# Antibody substitutions against ribosomal protein uL24

A lone tyrosine sits among glutamates and lysines on a largely helical patch of the target, large ribosomal subunit protein uL24 from Thermococcus kodakarensis.

Target sequence: MKLDMKQPRKQRKFLYNAPLHLRGKIMSAPLSKELREKYGVRNLPIRVGDKVKVMRGDFKGVEGKVVEVDLRRYRIHVEGVTHKKTDGTEVFYPLHPSNVMIVELNLEDEKREKIIERRAA

Starting antibody Fv: VH: QVQLVQSGAEVKKPGASVKVSCKAFGYTFTRAFTHWVRQAPGQGLEWVGWINNLNGKTRYAQKFQGRVTMTRDTSISTAYMELSRLRSDDTAVYYCAREAFLNMGRLDSWGQGTMVTVSS VL: DIQMTQSPSSVSASVGDRVTIACQASQYISDYLNWYQQRPGKAPQLLIYKASNLQSGVPSRFSGSGSGTDFTLTINSLQPEDFATYYCQQYDDLSTTFGGGTKLEIK

Co-folded model of the target and the binder:
């Protein structure tokens, strides 16, 4: 699924109204070079338990496991990607999937196996 | 029940080629990699390479690059390893092993081994 | 290539002993390490995957630990069937390397 960035009002409406199964598909991240060569797939929908590397921003280079995938806000939470609020509490800094790369797959899900089989070329 | 059955022992002269087969039973062949690992008499295990059974992509250990070819036939669930320009130090038992897509990194099922003897 | 160094190359022990086998990687491999047992004349069998996880059907007296570059396999209360050769295997990136093996012999 590709979003058309030339028409931002239509894109915002599409994202706001998208059903959950489609949101999961939108929430994809690229695989590392190693994983792409091994499995023959360039990206996958992110799952809780995947290990990711942050590719952009203040947390660039941090690796951690995905602990939450928020389909409502189109954001993920990653171990070690946090910031302190002014009152000292530590909260996750939400990341967009486009800013991370999958470096280890959580492969306990047979549905991922079918996705890999369907997309591998 | 998961099982890998390999072709029989081979005796070859230096300079020849050998092709070993590995037929898979009890699992979805195309949802796995097939690895090849050899063991010279009295020696340890040496990884030769893998093939992705789904798309045929391969990775070979540097030592074997240019001499080894791995292929598969998905219609009969069989993987192959061909080693060319054989020399006496290629004498070894050659094993195939499965790495299921779901079990990344695990060589959890092994064939019985194929003895390849290279002698003049 | 990532080199895997096992120590000791052989060890003698008695039934009931606790045995520890070490494996060291030439570079950081996180926890991408497996352990295999090979009895004479047989194919290797997977014991431990991802450094510390026990493969299904493997007795609980086997355990693995470590991450980064230093890993250990421990056998508690050694049994007669445990006399075999043990191999570590790294699977970081696209290639795979086995250690040189550790032969466990009866004392």
């Amino acid at each position: 699924m590709k979003l058309d960035m030339k028409q931002p009002r239509k894109q915002r409406k599409f994202l706001y109204n998208a059903p959950l199964h489609l949101r999961g598909k939108i929430m994809s991240a690229p695989l590392s070079k190693e994983l792409r060569e091994k499995y023959g797939v360039r990206n996958l929908p992110i799952r809780v338990g995947d290990k990711v590397k942050v590719m952009r921003g203040d947390f660039k280079g941090v690796e951690g496991k995905v602990v939450e995938v928020d389909l409502r806000r189109y954001r993920i939470h990653v171990e070690g990607v946090t910031h302190k609020k002014t009152d000292g509490t530590e909260v996750f800094y939400p990341l967009h999937p486009s800013n991370v790369m999958i470096v280890e797959l959580n492969l306990e899900d047979e549905k991922r196996e079918k996705i890999i089989e369907r997309r591998a070329a | 029940q998961v099982q890998l059955v390999q072709s029989g022992a081979e005796v070859k002269k230096p300079g020849a080629s050998v092709k070993v087969s590995c037929k898979a039973f009890g699992y979805t062949f195309t949802r796995a990699f097939t690895h090849w690992v050899r063991q010279a008499p009295g020696q340890g295990l040496e990884w030769v390479g893998w093939i992705n059974n789904l798309n045929g992509k391969t990775r070979y250990a540097q030592k074997f690059q240019g001499r080894v070819t791995m292929t598969r036939d998905t219609s009969i669930s069989t993987a192959y390893m061909e080693l060319s320009r054989l020399r006496s130090d290629d004498t070894a038992v050659y094993y195939c092993a499965r790495e299921a897509f779901l079990n990344m990194g695990r060589l959890d099922s092994w064939g019985q081994g194929t003895m390849v003897t290279v002698s003049s | 290539d990532i080199q895997m160094t096992q120590s000791p190359s052989s060890v003698s022990a008695s039934v009931g002993d606790r045995v520890t086998i070490a494996c060291q990687a030439s570079q950081y491999i996180s926890d991408y390490l497996n352990w295999y047992q090979q009895r004479p004349g047989k194919a290797p069998q997977l014991l431990i995957y991802k450094a510390s996880n026990l493969q299904s059907g493997v007795p609980s007296r086997f355990s693995g630990s470590g991450s980064g570059t230093d890993f250990t396999l421990t056998i508690n209360s050694l049994q007669p069937e445990d006399f075999a050769t043990y191999y570590c295997q790294q699977y970081d990136d696209l290639s795979t390397t086995f250690g040189g093996g550790t032969k466990l012999e009866i004392k």

All structures and binding outcomes here are computed, and none has been measured. Numbering is sequential along each chain. Binder residues are marked VH or VL, and unmarked residues are the target's. Each candidate is built on and compared with the baseline, the best design so far.

## 1. VH F101W

VH Phe101, in CDR-H3, rests against Tyr39 and Ile116. What's the verdict on tryptophan here?

Result: Favourable: predicted binding improves, and this becomes the baseline. Tryptophan keeps both contacts and reaches Glu117, probably because its larger ring covers more helical surface.

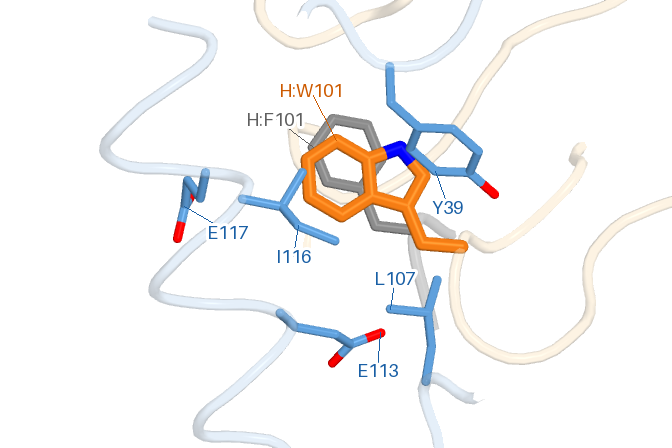
VH F101W near Tyr39, Ile116 and Glu117, with the old side chain gray, the new one orange and target residues blue. In every panel, a dashed line is a polar contact in that particular model; the text counts only contacts that most of the models share.

## 2. VH N52R

VH Asn52, in CDR-H2, hydrogen-bonds to the Lys38 backbone. With arginine, does the binder become less sticky?

Result: No, it is predicted to be about equally sticky, so the baseline stays. Arginine bonds to the Ala121 backbone instead, apparently an even trade.

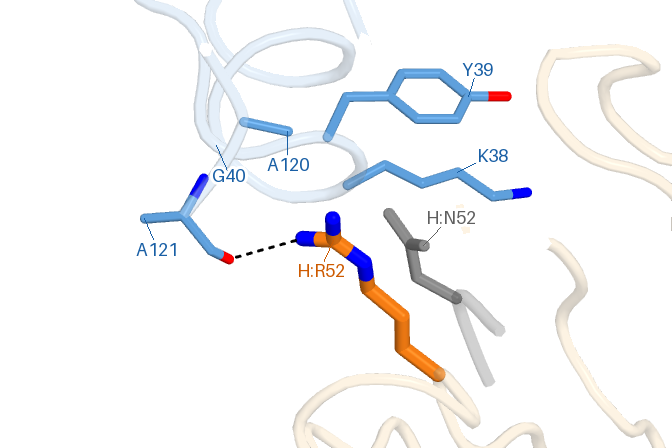
VH N52R near Lys38 and Ala121.

## 3. VH K57T and W101I

VH Lys57, in CDR-H2, grazes Glu37 and Gly40, while VH Trp101 lies against Tyr39, Ile116 and Glu117. What are these substitutions likely to do to binding?

Result: They are predicted to diminish it greatly and are dropped. Threonine grazes Glu37. Isoleucine contacts Tyr39, Glu113 and Ile116 but misses Glu117. Losing the broad ring may be costly, though neither substitution is tested alone.

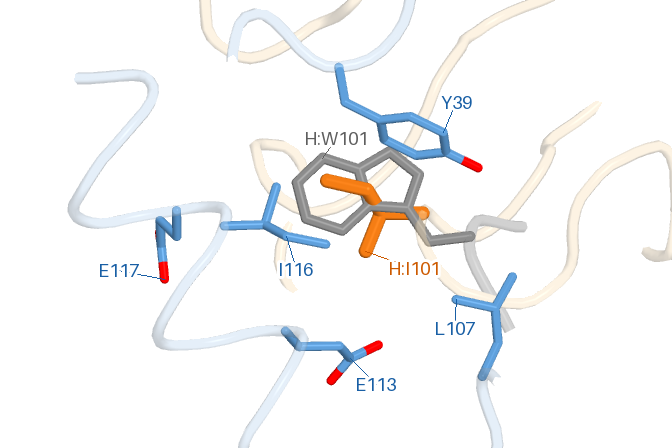
VH W101I near Tyr39, Ile116 and Glu117.

## 4. VH N55L

VH Asn55, in CDR-H2, only brushes Tyr39, Gly40 and Ala120. Would leucine hurt the binder's grip?

Result: No, modelled binding holds steady, and the baseline stays. Leucine settles against Ala120 as VH Leu54 loses that contact, so the changes may cancel.

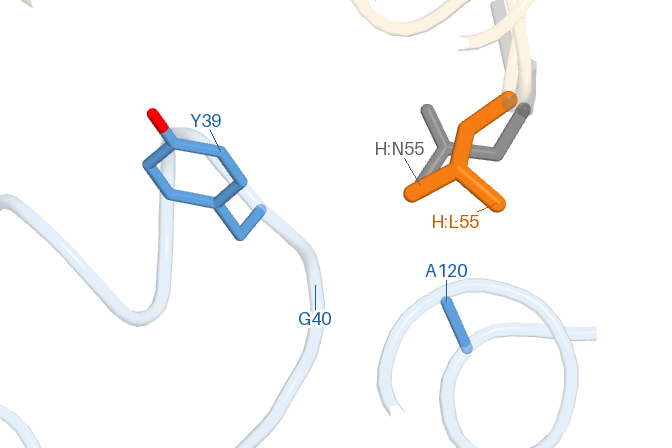
VH N55L near Tyr39, Gly40 and Ala120.

## 5. VH F33Y and L102K

VH Phe33, in CDR-H1, touches Lys38 and Tyr39, and VH Leu102, in CDR-H3, touches Leu107 and Glu108. How do these substitutions affect recognition of the target?

Result: Predicted recognition improves, and both enter the baseline. Tyrosine stays against Lys38 and hydrogen-bonds to its backbone, while lysine keeps the Leu107 contact. The new bond could help, as could positive charge near an acidic stretch.

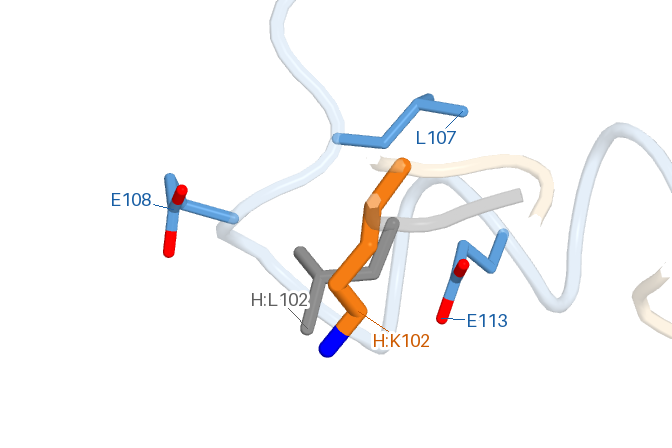
VH L102K near Leu107, Glu108 and Glu113.

## 6. VH Y33L and M104L

VH Tyr33 lies against Lys38 and bonds to its backbone, and VH Met104, in CDR-H3, touches Leu35. What's the verdict on leucine at both?

Result: Slightly favourable for predicted binding, so both are carried forward. VH Leu33 touches Lys38 without the bond, VH Leu104 meets Lys38 and Tyr39, and VH Trp101 gains a hydrogen bond to the Lys38 backbone. The fit around Lys38 may be a little closer.

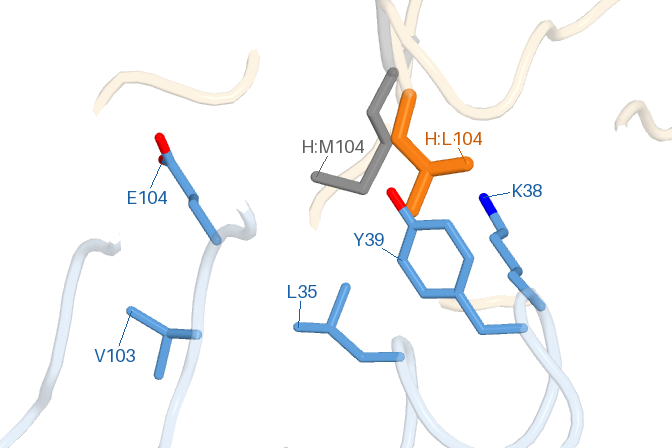
VH M104L near Leu35, Lys38 and Tyr39.

## 7. VH L104M

VH Leu104 sits against Lys38 and Tyr39. With methionine back, does the binder become less sticky?

Result: No, it is about equally sticky in the model, and leucine stays. Methionine touches the same residues, suggesting that either hydrophobic chain serves. The previous slight gain may therefore owe more to VH Y33L.

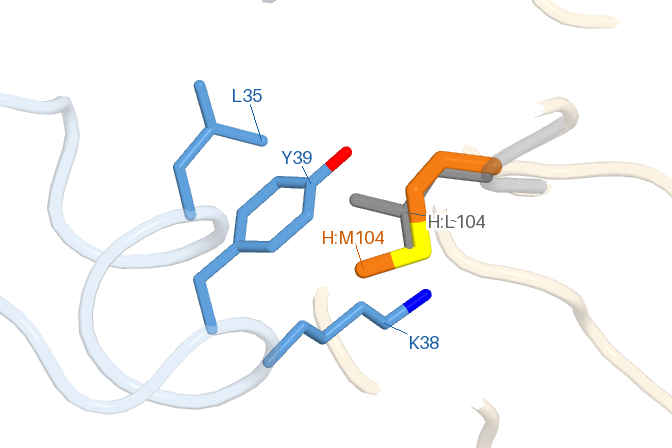
VH L104M near Leu35, Lys38 and Tyr39.

## 8. VH R106E

VH Arg106, in CDR-H3, has no lasting contact with the target. What's reversing its charge likely to do to binding?

Result: Likely nothing, by the prediction, so the baseline stays. Glutamate also makes no consistent contact, which probably explains the tolerance.

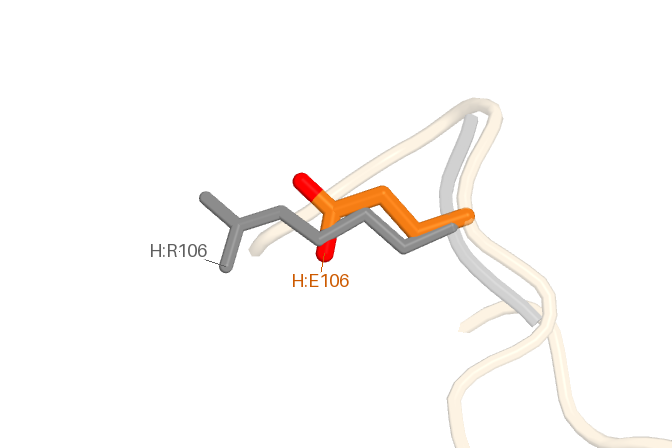
VH R106E, with no target residue close enough to draw.

## 9. VH K57E and A100L

In this baseline, neither VH Lys57 nor VH Ala100, in CDR-H3, reliably touches the target. Would these substitutions hurt the grip?

Result: No, binding is expected to hold steady, and neither is kept. Neither new side chain engages the target. VH Lys102 loses a hydrogen bond to the Leu107 backbone at no apparent cost.

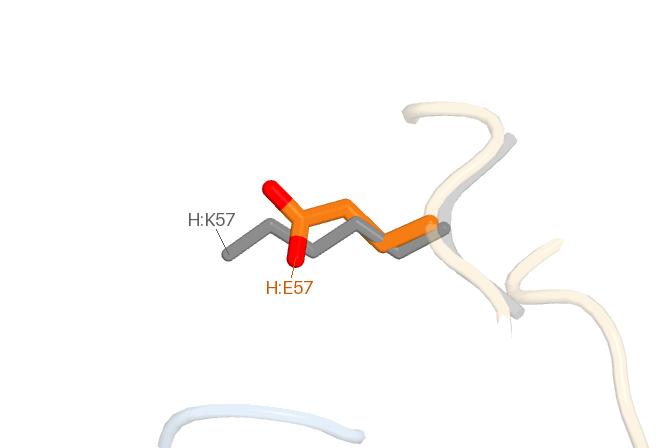
VH K57E, with no target residue close enough to draw.

## 10. VH N52K and A100E

VH Asn52 now bonds to the backbones of Glu37 and Lys38, while VH Ala100 has no regular target partner. How does this pair affect recognition?

Result: Predicted recognition suffers, and the baseline stays. Lysine keeps the Glu37 bond and touches Lys38, but both it and VH Trp101 lack the Lys38 backbone bond. Glutamate finds no partner. The lost bonds or extra negative charge near an acidic surface could be responsible.

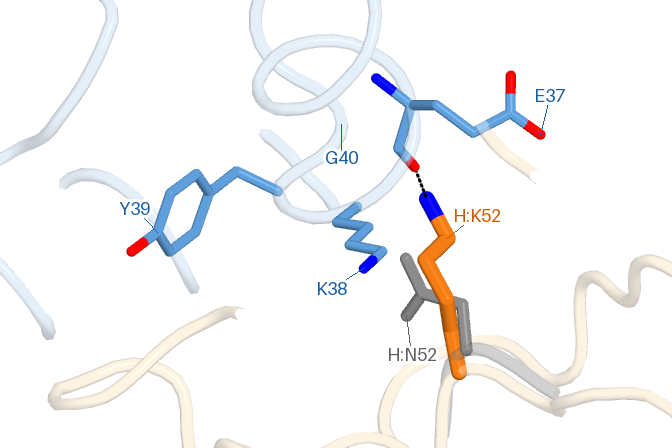
VH N52K near Glu37 and Lys38.

## 11. VH W101Y and L104Q

VH Trp101 spans Tyr39, Glu113, Ile116 and Glu117 and bonds to the Lys38 backbone. VH Leu104 touches Lys38 and Tyr39. What's the verdict on these substitutions?

Result: Unfavourable, with far weaker predicted binding, so both are dropped. Tyrosine retains only Tyr39 as a partner. Glutamine hydrogen-bonds to Tyr39 and the Leu105 backbone but leaves Lys38. Polar bonds seem not to repay the lost packing, though either substitution could dominate.

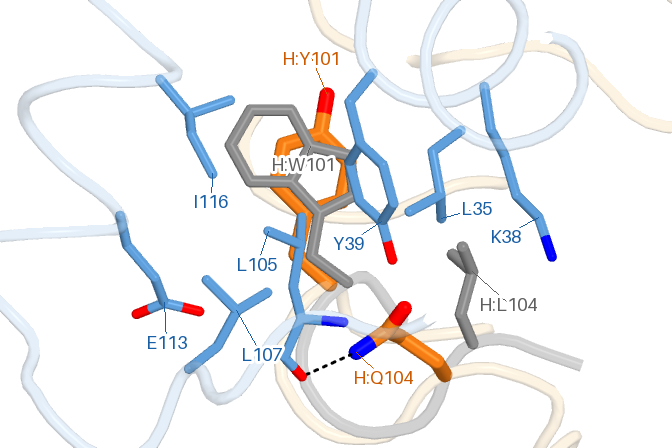
VH W101Y and L104Q near Lys38, Tyr39, Leu105 and Ile116.

## 12. VL D93S and S95P

VL Asp93 and VL Ser95, in CDR-L3, make no persistent target contact. With serine and proline, does the binder become less sticky?

Result: No, computed stickiness is about equal, and the baseline stays. Neither new residue engages the target. Neighbouring VL Leu94 loses touch with Glu34 and Glu37, so those contacts may be minor or offset elsewhere.

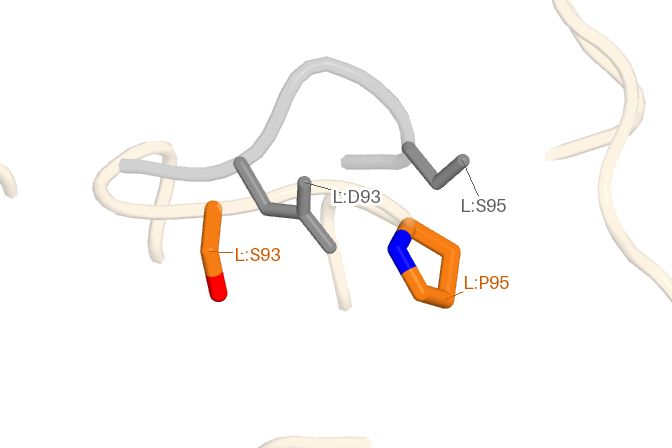
VL D93S and S95P, with no target residue close enough to draw.

## 13. VH L54N

VH Leu54, in CDR-H2, leans on Glu117 and Ala120. What's asparagine likely to do to binding?

Result: Little change is predicted, and leucine stays. Asparagine still touches Glu117 and bonds to its backbone, perhaps making up for the lost Ala120 contact.

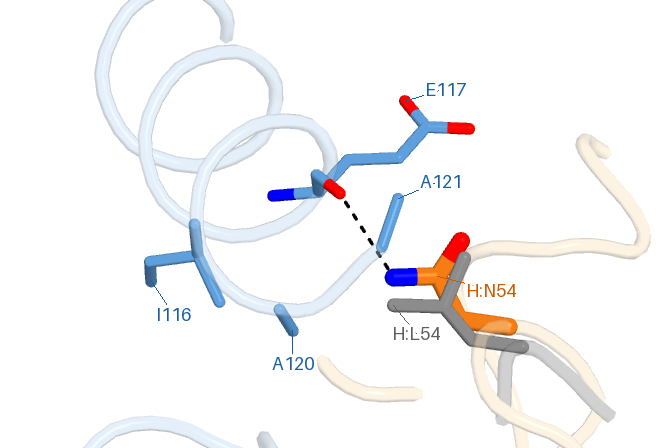
VH L54N near Glu117 and Ala120.

## 14. VH N52W and N55H

VH Asn52 bonds to the Glu37 and Lys38 backbones, and VH Asn55 skims Gly40. Would these substitutions hurt the grip?

Result: Yes, they weaken modelled binding and are dropped. Tryptophan loses the Glu37 bond but spreads across Lys38, Tyr39, Gly40, Ala120 and Ala121. Histidine also touches both alanines and bonds to the Ala120 backbone. These added contacts don't explain the decline, though the loss of a salt bridge from VH Arg59 to Glu37 may contribute.

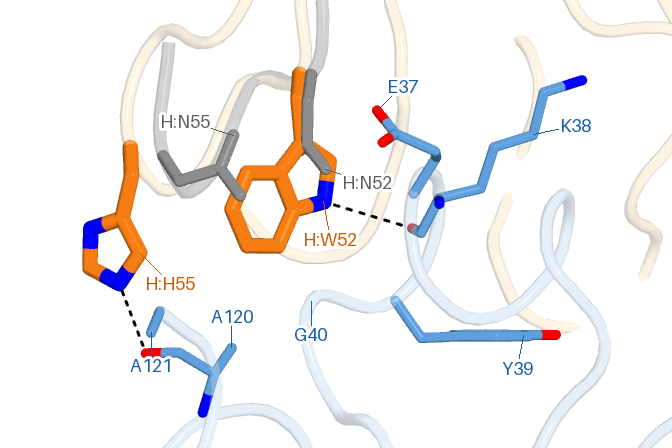
VH N52W and N55H near Lys38, Gly40, Ala120 and Ala121.

## 15. VH R59Y and W101L

VH Arg59, in CDR-H2, forms a salt bridge with Glu37, while VH Trp101 links Lys38 and Tyr39 to Glu113, Ile116 and Glu117. How does this pair affect recognition?

Result: Recognition is predicted to suffer, and the baseline stays. Tyrosine finds no stable partner, and leucine keeps only Tyr39. Both the missing salt bridge and the shorter reach are plausible causes.

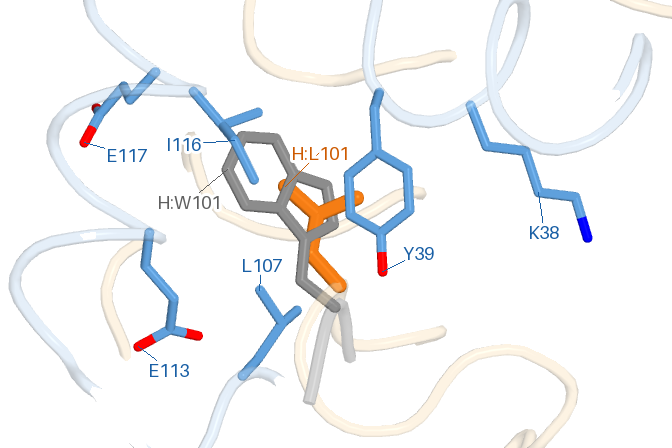
VH W101L near Lys38, Tyr39 and Ile116.

## Which design comes out best?

Candidate 6 does, carrying VH F33L, F101W, L102K and M104L. Its predicted binding is far better than the starting design's, and its interface is modelled with confidence.

Final sequence: VH: QVQLVQSGAEVKKPGASVKVSCKAFGYTFTRALTHWVRQAPGQGLEWVGWINNLNGKTRYAQKFQGRVTMTRDTSISTAYMELSRLRSDDTAVYYCAREAWKNLGRLDSWGQGTMVTVSS VL: DIQMTQSPSSVSASVGDRVTIACQASQYISDYLNWYQQRPGKAPQLLIYKASNLQSGVPSRFSGSGSGTDFTLTINSLQPEDFATYYCQQYDDLSTTFGGGTKLEIK

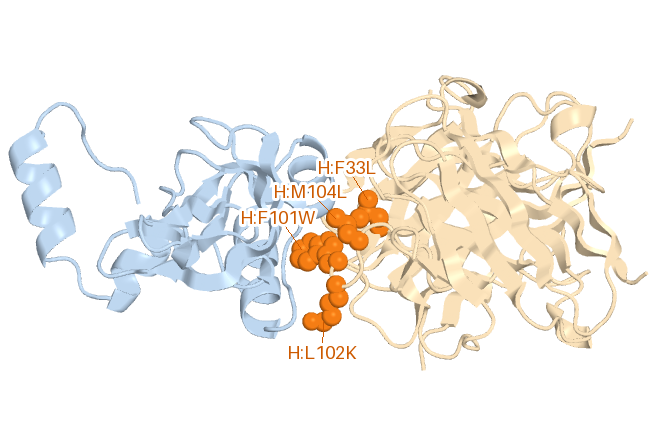
The final complex, with the target pale blue, the binder pale orange and side chains that differ from the start as orange spheres.

## What does this target want from a binder?

The predictions favour tryptophan at VH 101, spanning Tyr39 and the helix bearing Glu113, Ile116 and Glu117. Around Lys38, they favour leucine at VH 33 and leucine or methionine at VH 104, alongside a salt bridge from VH Glu99. Asparagine at VH 52 suits the target's exposed backbone, though arginine is tolerated in an earlier baseline.

In the best model, positive side chains meet the acidic rim: VH Arg31 pairs with Glu113 and Glu117, VH Lys102 with Glu113, VH Arg59 with Glu37, and VL Lys50 with Glu104. Changing only residues that lack target contact makes little difference.

The predictions argue against smaller residues at VH 101. They also caution against glutamine at VH 104, lysine or tryptophan at VH 52 and tyrosine at VH 59, although each of these appears only alongside another substitution.